The target is the cytochrome P460 domain-containing protein from Desulfuromonadales.

Target sequence: MVLRLSLTVALTLMLSTSVFAANLPDTNGKAVIEYLNKTDYQGWQLWPGKTKLYKGTHPHGALLTTYVSSGAYKAIEGKAGGIPNGEFIVKENYTPEKKLAAVTVMYKQQGYSPDGGDWYWLKYAPDGTIDKEGKVDGCIGCHRAVKNNDWLFIGPVK

Starting nanobody, with residues numbered straight along the chain: QVQLQESGGGLVQPGGSLRLSCAASGSIFSIYNTGWYRQVPGKERELVATITSSGSTYFADSARGRFTISRGNAKNTVYLQMNNLKPEDTAVYYCWSKLRGGLGERTWGQGTQVTVSS

Predicted starting complex, target first:
């Protein structure tokens, strides 16, 4: 009896932590960076099947590490066909010498950019300096080639 | 380079409180994002709370409303005040820190055990 009650409460808490990442940032580069820092995105899971420092291709870094928020991870594993509202794909871009050069972010915001998959795009330097953000034509233009995979090159979501 | 030492863990009854401390040695702790993870044996570490170098705070849903996080006046120490503790809060608690906006490595303490048992 007591063990079943303890198990139920523990299971509820674990499900609640995954469900209640609801204090999402505005589509603003400073707000997104602060959110990524305070949620410690480097503690998130990697894109399923990818390692740290995997080989990249232009225009991204020579070596890449891609972190995904918890709801994104579940959607990718479940082949849901797309990344849910409020989720993140965070790519660290490294030089061949394994030095972090830039962070590129895709943030799903329902209704934000219908012609761009409702993705907010952000590129910033390791020190927090923002290079580009918002409906970034260069990002959208290249990623349009994979719009049927929710604008993601790295791996299938369906 | 920051080195971290946790303290304040222990055994407490449900509904009780504990205050964890994370003391840093090194030159510039105040420019680091700092926080707490916890780990139940056999499970992944989970984020509990963060305080950024700018003073912004974040709490996991399991901790929100029950825990608070703050820096000490000298900014070499970060505290996690845990109130209304529950058996599911039983874990090893790890302090961590990372230079604001810097290279990707986090620094970890050795951990302190928190046990909530009736």
């Amino acid at each position: 009896m007591v063990l079943r009650l303890s198990l139920t409460v523990a299971l509820t808490l674990m499900l609640s932590t995954s469900v209640f990442a609801a204090n999402l940032p505005d589509t603003n580069g400073k707000a997104v960076i602060e959110y990524l820092n305070k949620t410690d995105y480097q503690g998130w899971q990697l894109w399923p099947g990818k390692t740290k420092l995997y080989k990249g291709t232009h225009p991204h870094g020579a070596l890449l590490t891609t972190y995904v928020s918890s709801g994104a991870y579940k959607a990718i594993e479940g082949k849901a066909g797309g990344i849910p509202n409020g989720e993140f794909i965070v790519k660290e871009n490294y030089t061949p010498e394994k030095k972090l050069a830039a962070v590129t972010v895709m943030y799903k915001q329902q209704g934000y950019s219908p012609d761009g998959g409702d993705w907010y795009w952000l590129k910033y330097a390791p020190d927090g300096t923002i290079d580009k953000e918002g409906k970034v034509d260069g990002c959208i233009g290249c990623h349009r080639a994979v719009k049927n995979n929710d604008w993601l090159f790295i791996g299938p979501v369906k | 380079q920051v080195q971290l030492q946790e303290s304040g863990g222990g055994l407490v009854q449900p509904g009780g409180s504990l205050r964890l401390s994370c003391a840093a040695s090194g030159s510039i702790f105040s420019i680091y994002n700092t926080g707490w993870y916890r780990q139940v044996p056999g499970k992944e570490r989970e984020l509990v709370a963060t305080i950024t170098s700018s003073g912004s705070t974040y709490f996991a849903d399991s901790a929100r409303g029950r825990f608070t996080i703050s820096r000490g006046n000298a900014k070499n120490t970060v505290y996690l005040q845990m109130n209304n503790l529950k058996p599911e809060d039983t874990a090893v608690y790890y302090c961590w820190s990372k230079l604001r906006g810097g290279l990707g490595e986090r620094t970890w303490g050795q951990g302190t055990q928190v046990t909530v048992s009736s």

The structures here are modelled, and whether a substitution strengthens, weakens or preserves binding is a computed judgement, not a measurement.

What happens with valine in place of Thr57 in CDR2, together with three CDR3 substitutions: threonine in place of Lys98, asparagine in place of Gly104 and tyrosine in place of Arg106? The variant is expected to be a much weaker binder, so the starting design stays the current lead. In that lead, Arg106 forms a salt bridge with the target's Asp40, Lys98 hydrogen-bonds to target Gln42, and so does the backbone of Gly104; Thr57 only grazes target Lys38. The variant yields no trustworthy model of the complex. Losing two positive charges near an acidic residue probably hurts, though the four substitutions can't be separated.

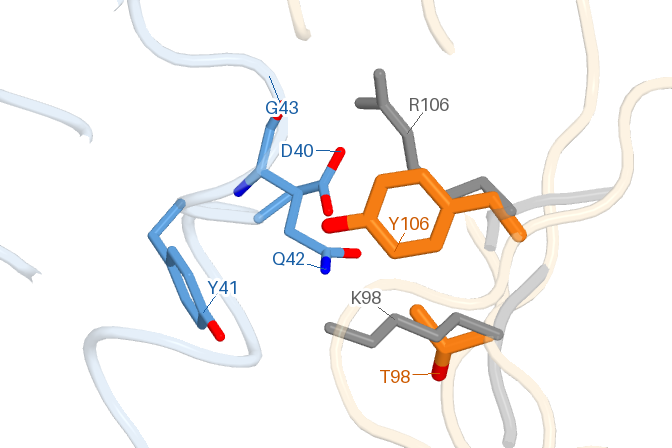
Tyrosine in place of Arg106 and threonine in place of Lys98, laid onto the earlier design's pose near target Asp40 and Gln42, with old side chains gray, new ones orange and target residues blue. Each close-up shows one of several predicted models, with close polar atoms joined by dashes; only those that persist from model to model count as bonds in the text.

What does proline do in place of Gly104, in CDR3? It is predicted to be beneficial, and the variant becomes the current lead. Gly104's backbone hydrogen bond to the target's Gln42 gives way to light touches on target Gln42 and Leu100. The pose shifts: Arg106 now also packs on target Asp40, while Lys98 loses its hydrogen bond to Gln42 and Gly102 loses a backbone pairing with target Pro126. On paper more is lost than gained, so the contacts don't explain the improvement.

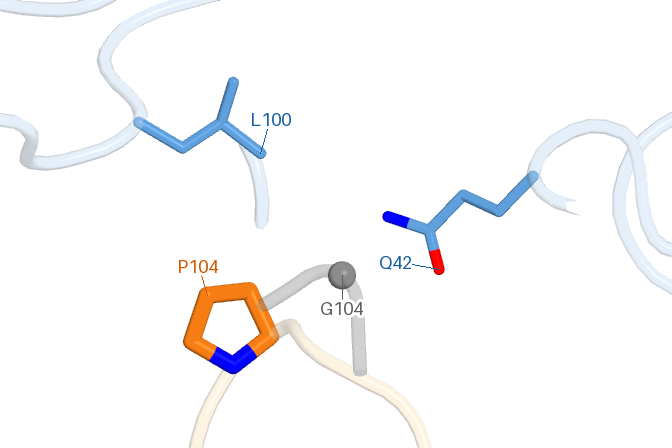
Proline in place of Gly104, with target Gln42 and Leu100.

Can CDR3 take phenylalanine in place of Trp96 and leucine in place of Arg106? The pair is predicted to be strongly damaging, and the lead is unchanged. Trp96 packs on the target's Asp40. Arg106 packs there too, holds its salt bridge, and reaches target Gln42 through packing and a hydrogen bond to its backbone. With both replaced, no reliable pose emerges. Leucine has no charge to offer Asp40, a likely part of the problem, but the share due to Trp96 remains unknown.

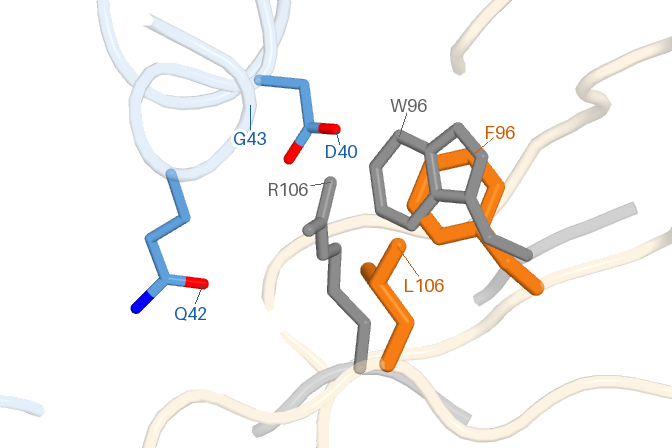
Leucine in place of Arg106 and phenylalanine in place of Trp96, with target Asp40 and Gln42.

Is asparagine in place of Ser56, in CDR2, a safe swap of one polar residue for another? No: it is expected to reduce affinity greatly, and the lead stands. Ser56 hydrogen-bonds to the target's Glu34 and packs against it. Asparagine is polar too, yet the complex can't be modelled with any confidence. Its larger size may be what this spot refuses.

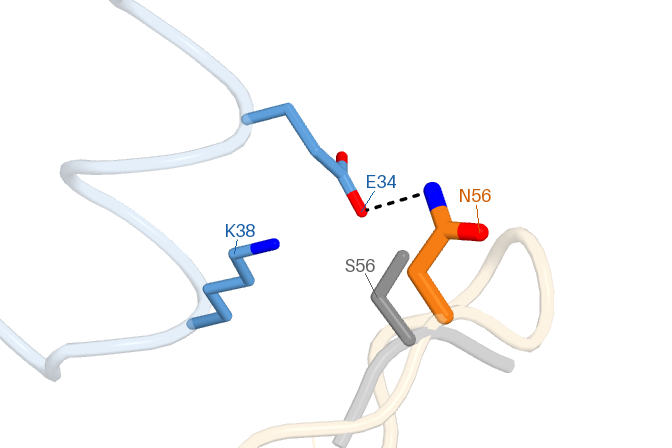
Asparagine in place of Ser56, with target Glu34 and Lys38.

What if aspartate stands in place of Thr50, also in CDR2? This single substitution is predicted to destabilize the complex severely, so it is not kept. Thr50's side chain hydrogen-bonds to the backbone of the target's Lys38 and packs on that residue. Aspartate's negative charge might seem to suit a lysine, but no dependable pose results, and the contacts don't say why.

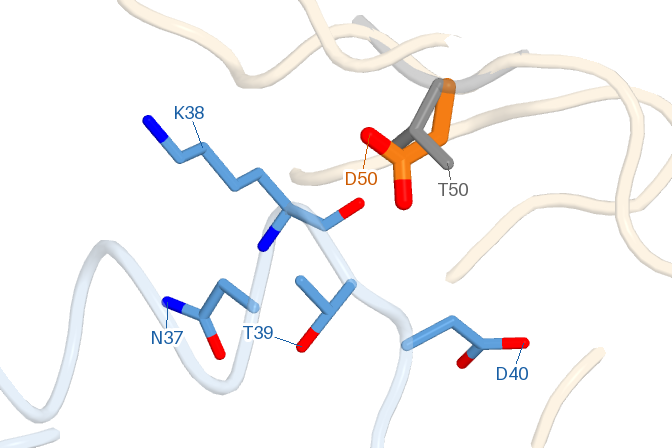
Aspartate in place of Thr50, laid onto the earlier design's pose, with target Lys38 and its neighbors Asn37, Thr39 and Asp40.

How does a greasier surface fare, with isoleucine in place of Thr52, valine in place of Ser54 and leucine in place of Ser56 in CDR2, plus leucine in place of Pro104 in CDR3? It is predicted to be highly deleterious, and the lead holds. Thr52, Ser54 and Ser56 all hydrogen-bond to the target's Glu34, and Thr52 also packs on target Asn37 and Lys38; Pro104 makes only slight contact. The variant settles into no believable pose. Nonpolar side chains can't replace those hydrogen bonds, which probably matters, though no single substitution can be blamed.

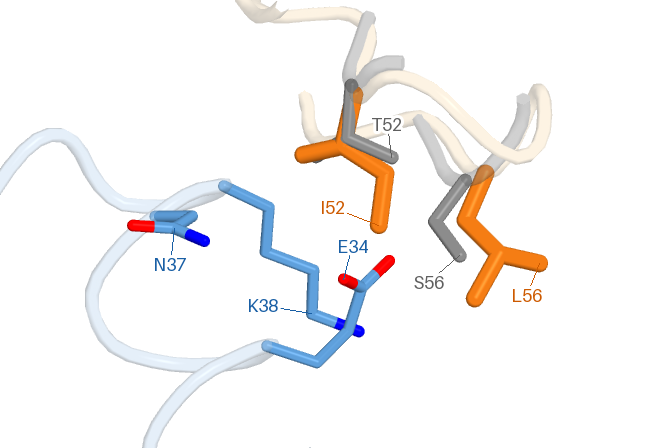
Leucine in place of Ser56 and isoleucine in place of Thr52, laid onto the earlier design's pose, with target Glu34, Asn37 and Lys38.

Could tryptophan in place of Lys98, in CDR3, make more of a weak contact? It is expected to be a far weaker binder, and the lead remains. Lys98 merely brushes the target's Gln42 in the current lead, yet replacing it leaves the model without a convincing pose. Loss of the lysine's positive charge may be the cause.

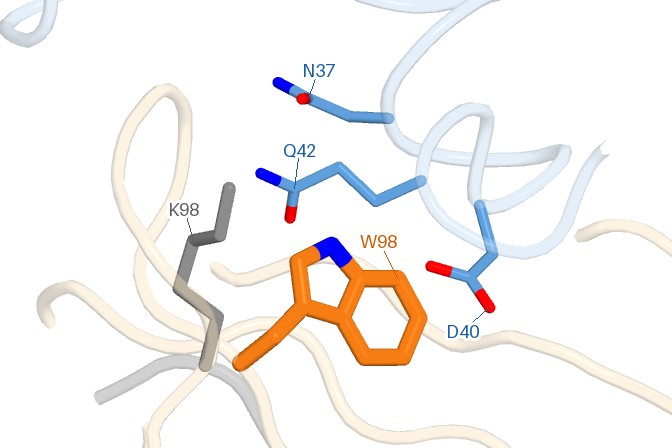
Tryptophan in place of Lys98, with target Asn37, Asp40 and Gln42.

What about threonine in place of Tyr58 in CDR2, along with histidine in place of Lys98 in CDR3? The combination is predicted to be severely damaging and is set aside. Tyr58 packs on the target's Lys38 and Thr39, while Lys98 has only its faint touch on target Gln42. No credible complex forms. Threonine lacks an aromatic ring to cover that surface, a plausible contributor, but histidine changes Lys98 at the same time.

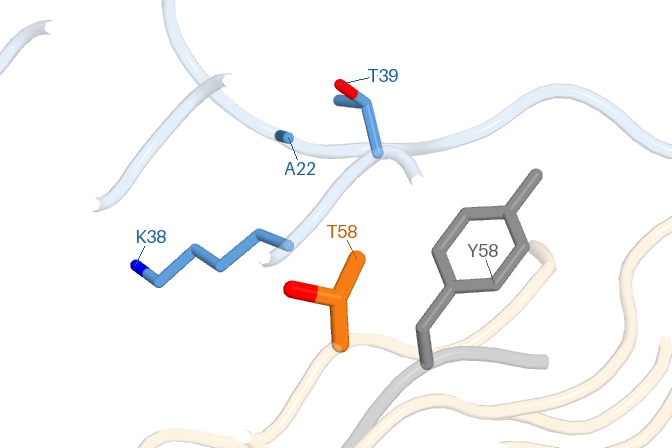
Threonine in place of Tyr58, with target Ala22, Lys38 and Thr39.

Do two tyrosines help, one in place of Thr52 in CDR2 and one in place of Arg106 in CDR3? They are expected to reduce affinity sharply, and the lead is kept. Thr52 bonds to the target's Glu34 and packs on Glu34, Asn37 and Lys38; Arg106 carries the salt bridge to target Asp40. The pose becomes too uncertain to read. Tyrosine is bulkier than threonine and lacks arginine's charge, so either change could contribute.

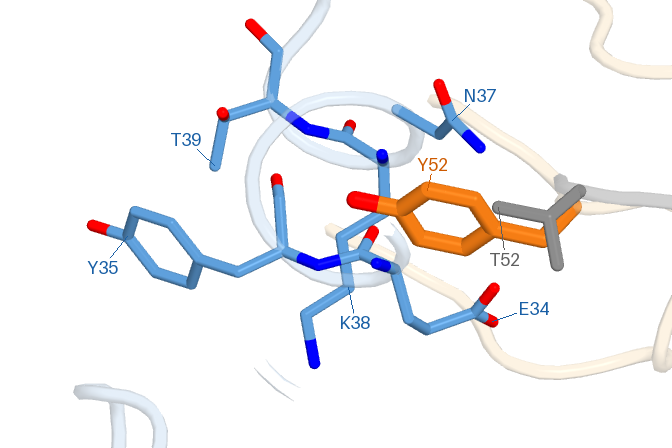
Tyrosine in place of Thr52, laid onto the earlier design's pose, with target Glu34, Asn37 and Lys38.

What follows from aspartate in place of Ser54 and valine in place of Thr57, both in CDR2? The variant is predicted to be markedly deleterious and goes no further. Ser54's hydrogen bond to the target's Glu34 disappears, and neither new residue keeps a lasting contact. The pose moves; Lys98 regains its bond to target Gln42, but Thr52 loses its bond to Glu34 and Asn33 its packing on target Asn37. Aspartate and glutamate are both negative, so repulsion is a reasonable suspicion.

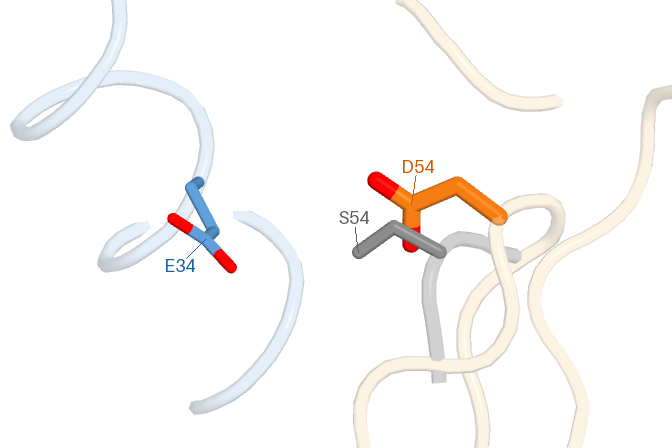
Aspartate in place of Ser54, with target Glu34.

Does CDR3 accept aspartate in place of Pro104? It is expected to be a weaker binder, and the lead survives. Asp104 packs on the target's Gln42, where proline only grazed it. In a shifted pose, Lys98 gains a salt bridge with target Asp40 and Gly102 a backbone hydrogen bond to Gln42. Against this, Asn33 and Tyr37 lose their packing on target Asn37 and Asp40, and Thr52 its bond to Glu34. The gains apparently don't repay the losses.

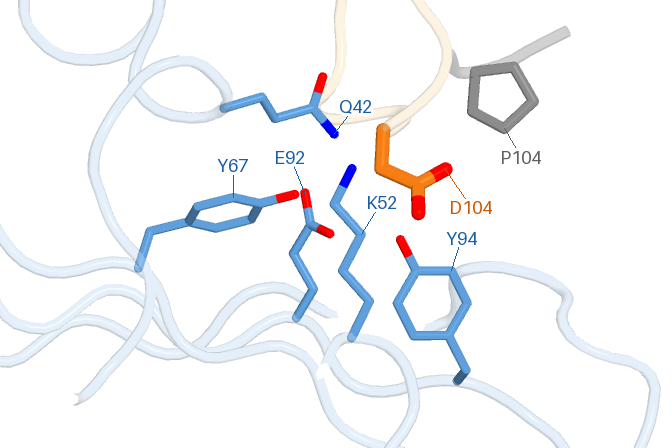
Aspartate in place of Pro104, with the old binder laid onto the new pose, near target Gln42, Lys52, Tyr67, Glu92 and Tyr94.

How do four substitutions fare together: aspartate in place of Asn33 in CDR1, and threonine in place of Ser54, asparagine in place of Ser56 and isoleucine in place of Thr57 in CDR2? They are predicted to destabilize the complex strongly, leaving the lead as it was. Asn33 packs on the target's Asn37, Ser54 and Ser56 bond to target Glu34, and Thr57 barely meets Lys38. The variant has no pose worth trusting. Asparagine at position 56 is damaging by itself, so the other three can't be judged here.

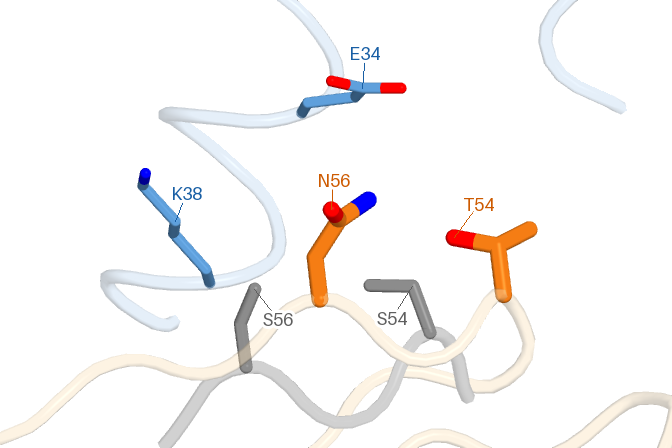
Asparagine in place of Ser56 and threonine in place of Ser54, with target Glu34 and Lys38.

Might arginine in place of Ser54 pair with a nearby acid, while serine replaces Thr52, both in CDR2? The variant is expected to be a much weaker binder, and the lead stays put. Both original residues hydrogen-bond to the target's Glu34; neither replacement holds any steady contact. Asn33 gains a hydrogen bond to the backbone of target Asn37, but Tyr37 loses its packing on Asp40 and Arg106 its packing on Gln42. Opposite charge alone evidently doesn't secure a salt bridge.

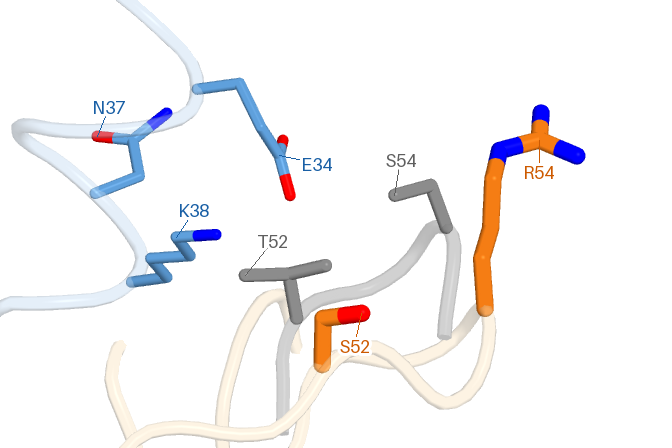
Serine in place of Thr52 and arginine in place of Ser54, with target Glu34, Asn37 and Lys38.

What do proline in place of Gly101 and glycine in place of Leu103 do within CDR3? Together they are predicted to be advantageous, and both are carried into the new current lead. None of the residues involved, old or new, makes a steady contact with the target in this comparison. The contacts therefore leave the gain unexplained, and the two substitutions can't be ranked against each other.

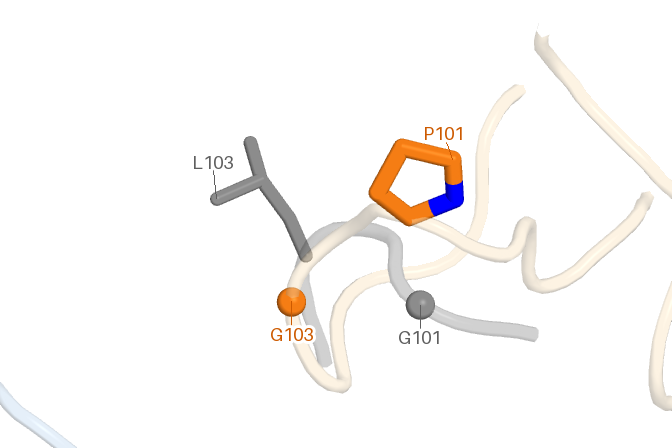
Proline in place of Gly101 and glycine in place of Leu103, with no target residue close enough to be drawn.

What comes of serine in place of Phe29 and leucine in place of Thr34 in CDR1, phenylalanine in place of Tyr58 in CDR2, and glycine in place of Pro104 in CDR3? The set is expected to enhance affinity, and all four join the current lead. Phe58 packs on the target's Lys38 and Thr39 just as Tyr58 did, presumably because the aromatic ring remains. Gly104's backbone again bonds to target Gln42. Positions 29 and 34 touch nothing steadily. Tyr32 and Asn33 gain contacts with Asn37, and Ser56 with Lys38, while Thr52 loses its hold on Glu34 and Asn37. Which substitution matters most is unclear.

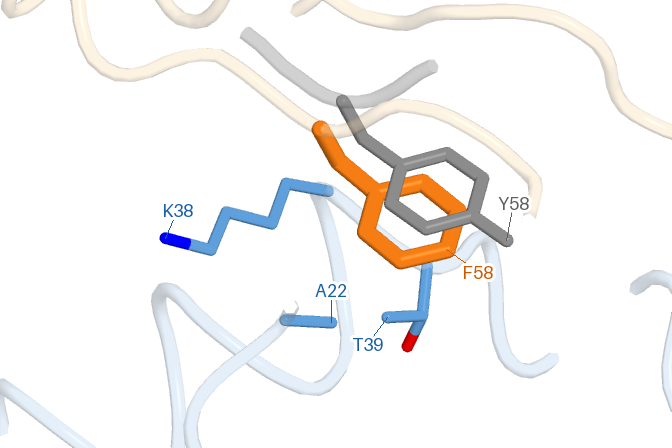
Phenylalanine in place of Tyr58, with target Ala22, Lys38 and Thr39.

Can arginine in place of Thr52 and glutamine in place of Thr57 strengthen CDR2? The pair is predicted to be heavily damaging, so neither is adopted. Arg52 does form a salt bridge with the target's Glu34, and Gln57 touches Lys38 as lightly as threonine did. But Thr52's packing on Lys38 goes, as do Ser56's packing on Glu34 and hydrogen bond to Lys38. Arginine's bulk may disturb its neighbors, costing more than the new charge pair returns.

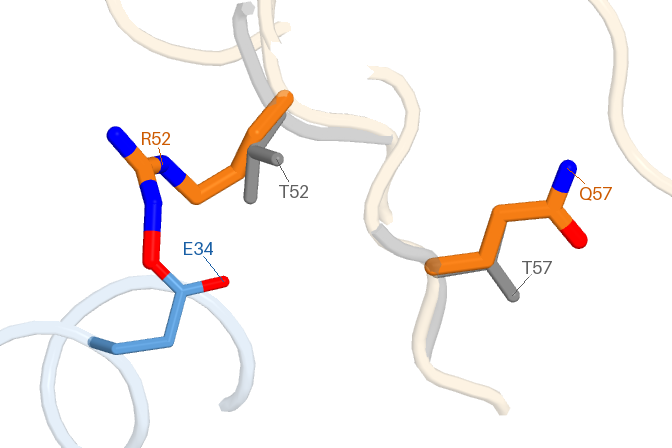
Arginine in place of Thr52 and glutamine in place of Thr57, with the old binder laid onto the new pose, near target Glu34.

The best design overall is the lead with Ser29, Leu34, Phe58, Pro101 and Gly103, and with glycine back at position 104. It is predicted to be a far stronger binder than the starting nanobody.

Final design: QVQLQESGGGLVQPGGSLRLSCAASGSISSIYNLGWYRQVPGKERELVATITSSGSTFFADSARGRFTISRGNAKNTVYLQMNNLKPEDTAVYYCWSKLRPGGGERTWGQGTQVTVSS

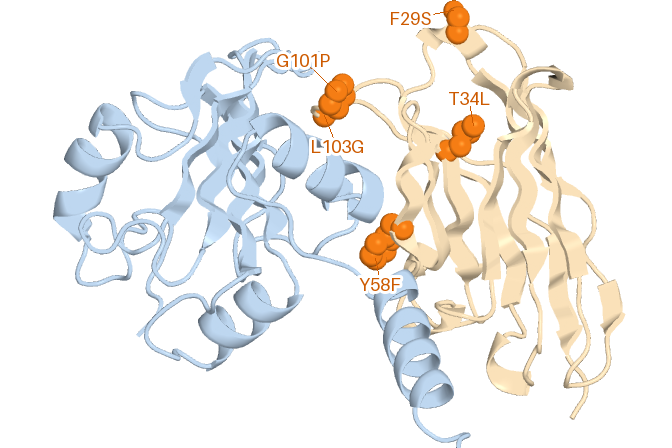
The whole final complex, with the target pale blue, the binder pale orange and the side chains that differ from the start shown as orange spheres.

What does this target seem to want from a binder? The predictions favor a positive charge at binder position 106, facing target Asp40; tyrosine and leucine there appear only in failing combinations. Lysine is also favored at 98, where tryptophan alone is damaging. In CDR2, they favor keeping Thr50 and the small, polar Ser56, since each fails when changed alone. Thr52 and Ser54 look equally worth keeping beside target Glu34 and Lys38, though they are only ever changed in company. Position 58 suits an aromatic ring over Lys38 and Thr39, and Trp96 is best left alone, on thinner evidence. Position 104 tolerates glycine or proline, but not aspartate. Proline at 101 with glycine at 103 helps as a pair. What to avoid is bulk, grease or new charge in CDR2, even when a salt bridge seems to be on offer.